# Nanobody variants against bacterial glutathione S-transferase

The target is a bacterial glutathione S-transferase: MILNDYLMSGNGYKVRLLLSMLGQPFEYVERDIMKGETRTPEYLAKINPNGKIPALVLDDGRVLAESNAILGYLAEGTNFIPHDRYERAEMMGWLFFEQYDHEPNVAVLISWYEIKGLPENADILEPMKQAGAKRALDLMEKRLSGHNWLVGEALTIADISLYAYTHRAELGKISLANYPGIRDWLARIEALPGYVPITWTP

The starting nanobody, numbered sequentially along its chain: QLQLVESGGGLVQAGGSMRLSCAASRNNGAFTMGWHRQAPGKQRELVAKIDVDKTDYADSVKGRFTISRDNTKNTVYLQMNSLKVEDTAVYYCAAYNQYINESYWGQGTQVTVSS

The predicted pose of the binder on its target:
Amino acid sequence: MILNDYLMSGNGYKVRLLLSMLGQPFEYVERDIMKGETRTPEYLAKINPNGKIPALVLDDGRVLAESNAILGYLAEGTNFIPHDRYERAEMMGWLFFEQYDHEPNVAVLISWYEIKGLPENADILEPMKQAGAKRALDLMEKRLSGHNWLVGEALTIADISLYAYTHRAELGKISLANYPGIRDWLARIEALPGYVPITWTP
Amino acid sequence: QLQLVESGGGLVQAGGSMRLSCAASRNNGAFTMGWHRQAPGKQRELVAKIDVDKTDYADSVKGRFTISRDNTKNTVYLQMNSLKVEDTAVYYCAAYNQYINESYWGQGTQVTVSS
């Protein structure tokens, strides 16, 4: 399997972290999104027509895009997917929450401060993103203040997905000081067998 | 497939020391690594295991054996001190991944402790 990725991307890190925990060998290919390497005619035609990372090339040559879909594919039949139908639906709900409620605020703030720089109207947009990030983290904290994991009593791909940007929230100037449940959850994940930092490649 | 290759076995006098190595074919950080042994006519038994930074030992080897890992070399070690004749066995390296419930085993290395 070949992972097309950008090392600083939280979305690619979701996949690298899961692959490490699964003990699944893969080839890492860096695509510099700041130099347009995911927007070349070859990449668009052969890898991902949406021009983004991560993109996973399977051994049969088929390609998967979308980080949360790749997590579901890799975790199928493992302990990262609950057996209970209701808990699987809750897991899917957290993946949609990550994509729609969490990432558009937390990941965008991290990208602005660490990669792209602030937009021209940051005096308006940045406080809106901070408010959205607070709403997302408040919801996570409500769950995590009484539970070890986002779903049921075990680690799932929901935890891996939301860990990726949450553990870097302070790079987006989002304080975790008021989120003790989240901080305990982050430390719990970081102590797991197969945990690797975002700087890790195979 | 994770492949495990043991080395470092051989003949040693009682009271001596020996270090076993287990090289993994790739990153083994997700695995609980362990050493098992099987003496002739006996069942295979756990000697030591390491999970992240937690170690556990069989009572018969506590204080004499030390398991460690070097993640930069994908290698696990068993330092065996104050060796006894009853430590004579084939020593096997094992790896277990709890997320997928899969185990992998080396082919073993002979340790013979002479009096």

All structures here are computed, and every effect on binding is estimated from them rather than measured.

1. N97D, in the binder's CDR3, lowers predicted affinity. In the starting design, the N97 side chain hydrogen-bonds to the backbone of target M21, whereas the mutant cannot be placed reliably on the target. Aspartate has nearly the same shape but trades a hydrogen-bond donor for a negative charge, probably a poor match for a backbone carbonyl. The starting design remains the current lead.

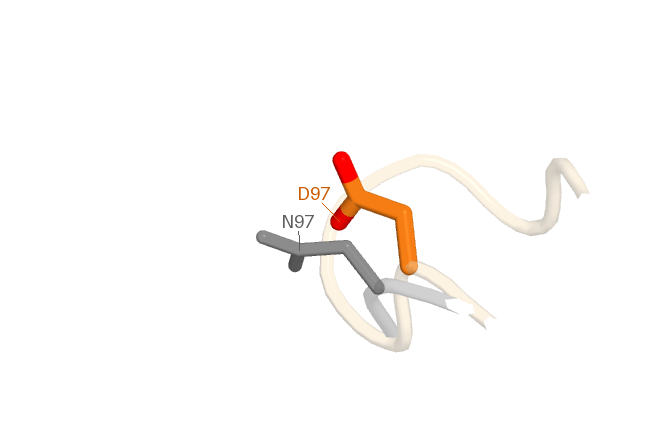
N97D with the old binder overlaid on the new pose, old side chain gray and new orange; target residues, otherwise blue, are too distant to draw. These views use one predicted model apiece and draw its polar contacts as dashes; the discussion ignores those that don't recur across predictions.

2. The CDR3 mutant Y99V is expected to be a weaker binder. Y99 rests against target M21, F80 and P193, hydrogen-bonds to the P193 backbone, and pairs its own backbone with that of target N79. Valine gives no dependable pose, and although hydrophobic, it is probably too short to span these residues.

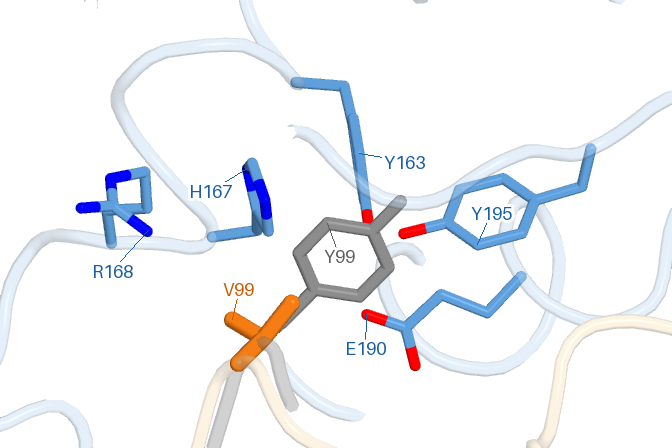
Y99V, with the old binder overlaid on the new pose, near target Y163, H167, R168, E190 and Y195.

3. With Y99S, predicted affinity is lower, and the binder's placement is again uncertain. Serine keeps a hydroxyl but lacks the ring that holds it far from the main chain, so it probably reproduces neither tyrosine's packing nor its bond to target P193.

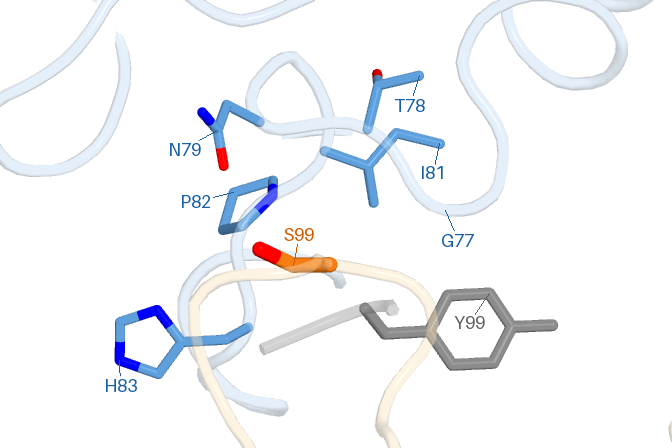
Y99S, with the old binder overlaid on the new pose, near target T78, N79, I81 and P82.

4. D51I, in CDR2, raises predicted affinity sharply. D51 only grazes target P193, while isoleucine packs against it, and binder N101 gains a hydrogen bond to target N79. Proline's ring is largely nonpolar, so a hydrocarbon side chain likely suits it better than a carboxylate, which is costly to take out of water. This mutant becomes the current lead.

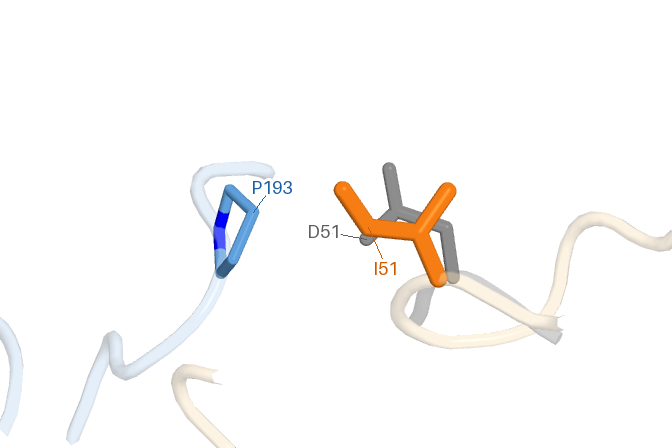
D51I beside target P193.

5. The CDR3 mutant I100L is far inferior by the score. I100 lies against target T78, but with leucine no reliable complex emerges. The two residues are isomers, so shape is the likely issue: isoleucine branches at the beta carbon, next to the backbone, and leucine one carbon farther out.

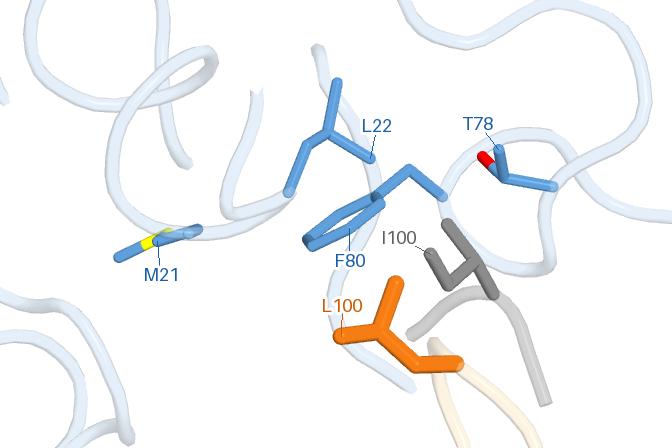
I100L with target M21, L22, T78 and F80.

6. When V52L in CDR2 is combined with Y99R, predicted affinity falls steeply. Both original residues touch target P193, and the mutant has no trustworthy pose. Putting a charge where tyrosine meets a nonpolar patch is a plausible cause, but the effects of the two edits cannot be separated.

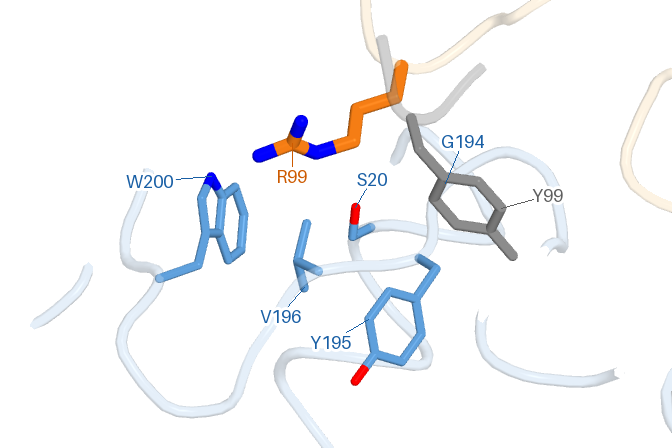
Y99R, with the old binder overlaid on the new pose, near target S20, G194, Y195, V196 and W200.

7. N97W is expected to make a much weaker binder. In the current lead, N97 hydrogen-bonds to the backbones of both target M21 and L22. The mutant's binding mode is unresolved, but a bulky indole seems unlikely to fit where a small amide approaches the main chain so closely.

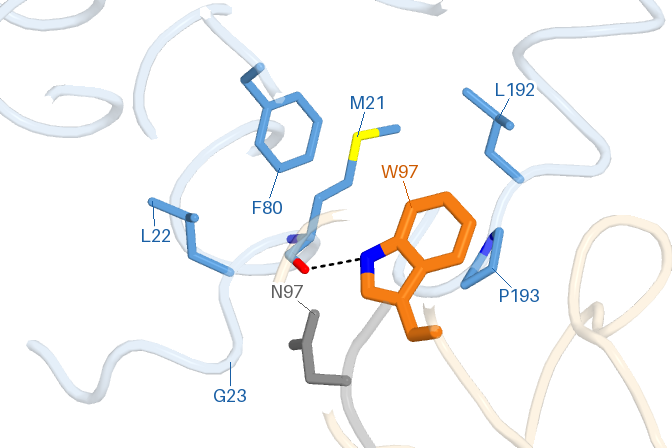
N97W among target M21, L22, G23, F80, L192 and P193.

8. Predicted affinity is much lower with N97V, which yields no convincing pose. Valine is close to asparagine in size, yet its side chain cannot bond to the backbone of target M21 or L22. This suggests that the position needs polar chemistry as well as a compact shape.

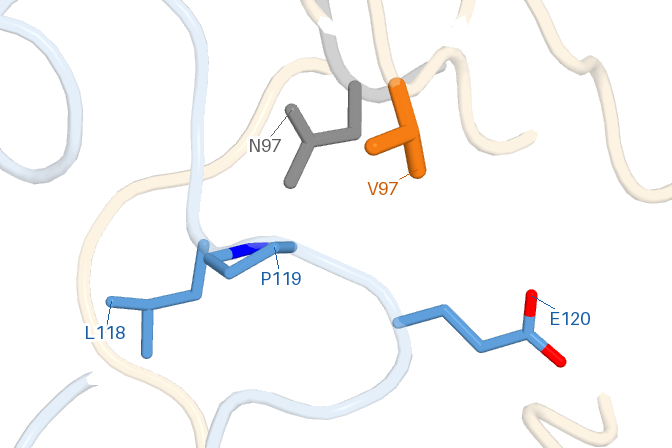
N97V, with the old binder overlaid on the new pose, near target L118, P119 and E120.

9. R26M, in CDR1, is superior by the score. Arginine hydrogen-bonds to the backbone of target G23 and leans on target P25; methionine keeps only the P25 contact. The contacts alone do not explain the gain, though an uncharged chain may be easier to settle against proline. The current lead now carries D51I and R26M.

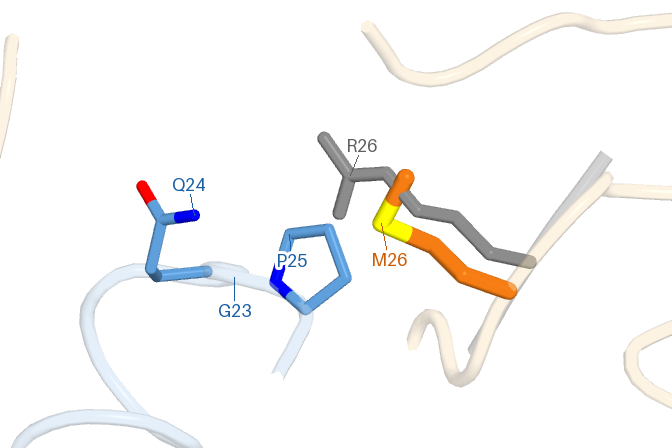
R26M beside target G23, Q24 and P25.

10. N97G brings a large fall in predicted affinity. Glycine removes the amide that bonds to target M21 and L22, and the binder no longer docks with any certainty. Crowding cannot be blamed here, so the lost bonds, perhaps with a floppier CDR3, are the likelier cause.

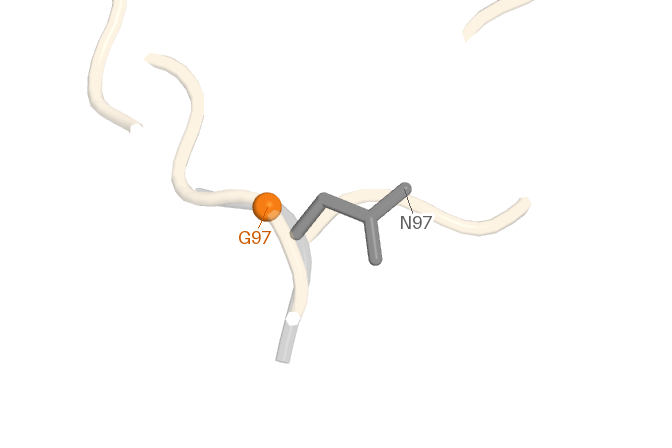
N97G, with the old binder overlaid on the new pose and no target residue near enough to draw.

11. G29I, in CDR1, leaves predicted affinity essentially unchanged. The main-chain hydrogen bond with target G194 persists, and the new side chain adds packing against that residue. There seems to be room for isoleucine, but the extra contact brings no clear benefit, and the current lead keeps G29.

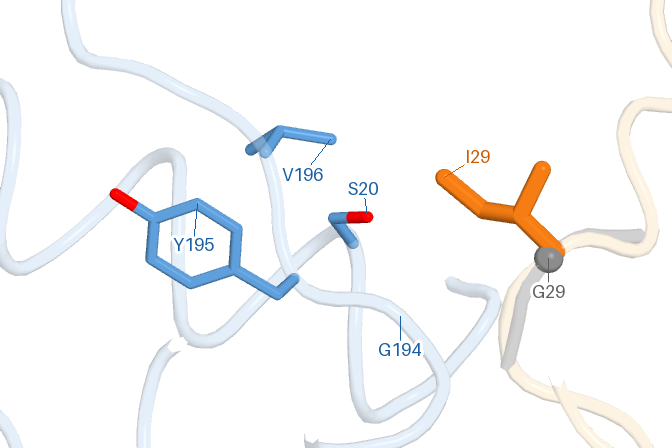
G29I with target S20, G194, Y195 and V196.

12. With G29I and I100T together, predicted affinity rises. I29 again bonds to and rests against target G194. T100 contacts target L22 where I100 contacted target T78, and binder Y99 gains packing against target L155. Since G29I alone is neutral, the gain appears to need I100T, though it may depend on the pair. Threonine keeps the beta branch that leucine lacks, and its smaller size may let CDR3 seat differently. Both edits join the current lead.

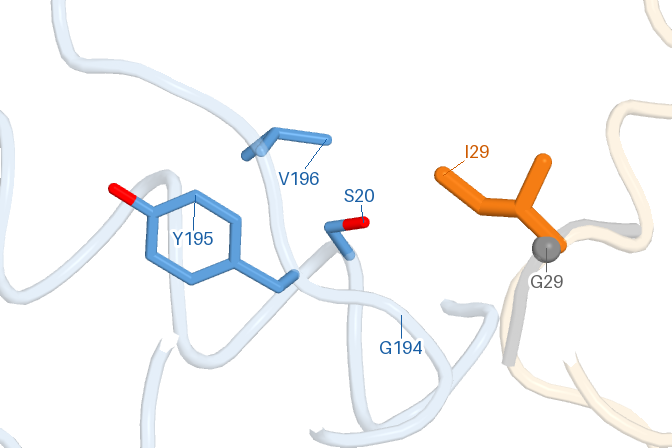
G29I in the double mutant, with target S20, G194, Y195 and V196.

13. The CDR1 mutant F31D has far lower predicted affinity. F31 covers target G23, where the absence of a side chain lets a flat ring lie close to the backbone. Aspartate gives no credible pose, probably because a short, charged group cannot replace that broad nonpolar face.

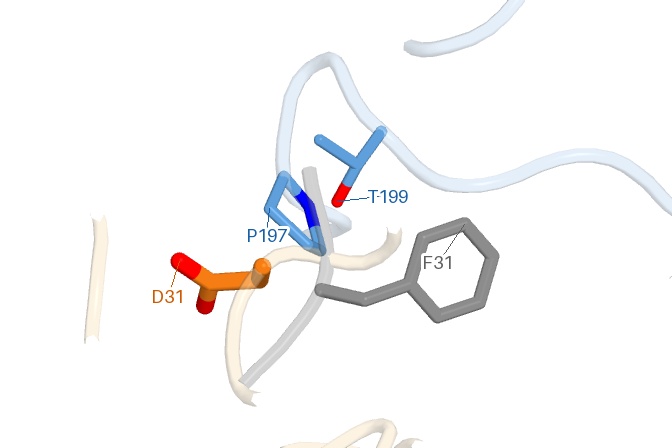
F31D, with the old binder overlaid on the new pose, near target P197 and T199.

14. I51M is about level with the current lead by the score. Methionine meets target P193 as isoleucine does, which suggests that nonpolar contact matters more here than exact shape. I51 is retained.

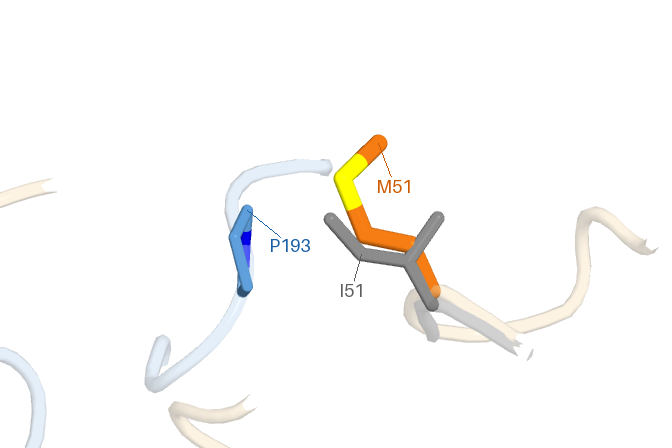
I51M beside target P193.

15. N97L is greatly inferior by the score. Leucine touches target L22 but gives up the hydrogen bond to the target M21 backbone. Losses spread along CDR3: Y99 leaves target L155, T100 leaves target L22, and N101 loses its bond to target N79. Asparagine therefore seems to position the loop for its neighbors.

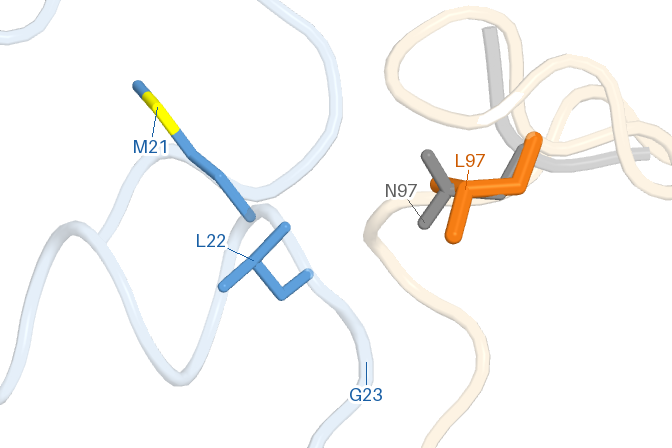
N97L with target M21, L22 and G23.

16. The mutant combining A30W in CDR1 with I51L is expected to be a far weaker binder. A30 sits against target M21 and I51 against target P193, but the mutant's contacts cannot be assigned reliably. Crowding by tryptophan is a reasonable guess, although neither edit is tested alone. Neither is kept.

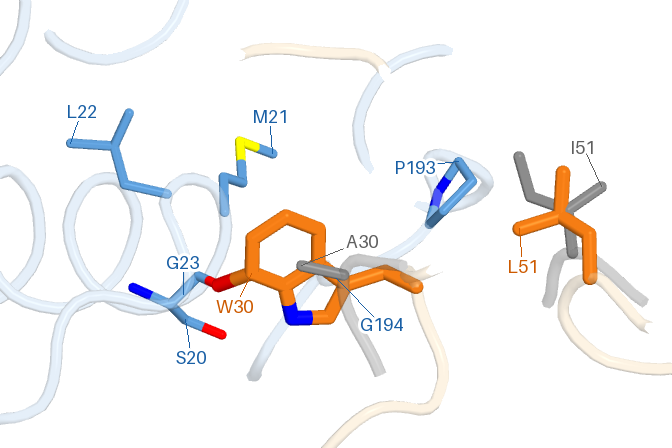
A30W and I51L with target S20, M21, L22, G23, P193 and G194.

The best design overall is mutant 12, which carries R26M, G29I, D51I and I100T and has much higher predicted affinity than the start: QLQLVESGGGLVQAGGSMRLSCAASMNNIAFTMGWHRQAPGKQRELVAKIIVDKTDYADSVKGRFTISRDNTKNTVYLQMNSLKVEDTAVYYCAAYNQYTNESYWGQGTQVTVSS

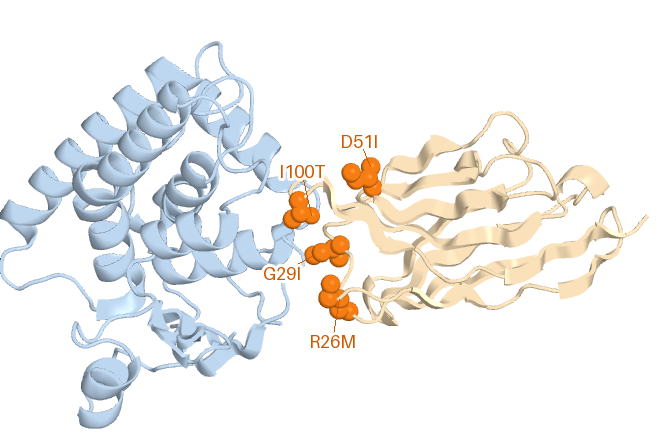
The whole final complex, with the target pale blue, the binder pale orange and side chains that differ from the start as orange spheres.

The predictions favor a binder that covers the target's nonpolar surface around M21, L22, F80 and P193 while hydrogen-bonding to the nearby backbone. CDR3 carries much of this interface. It needs asparagine's small amide at 97 and does best with tyrosine's ring and hydroxyl at 99, while binder Q98, Y99 and N101 bond to target N79. At binder position 100, a beta-branched residue appears preferred, with threonine best in the company of I29.

In the other binder loops, the predictions favor isoleucine or methionine at 51 against target P193, methionine over arginine at 26 against target P25, and phenylalanine at 31 over target G23. Position 29 bonds through its backbone and accepts glycine or isoleucine. Binder A30 and V52 are safest left small, although larger residues there appear only in double mutants. The predictions argue against replacing N97, shortening Y99, placing leucine at 100, or putting aspartate at 31 or 51.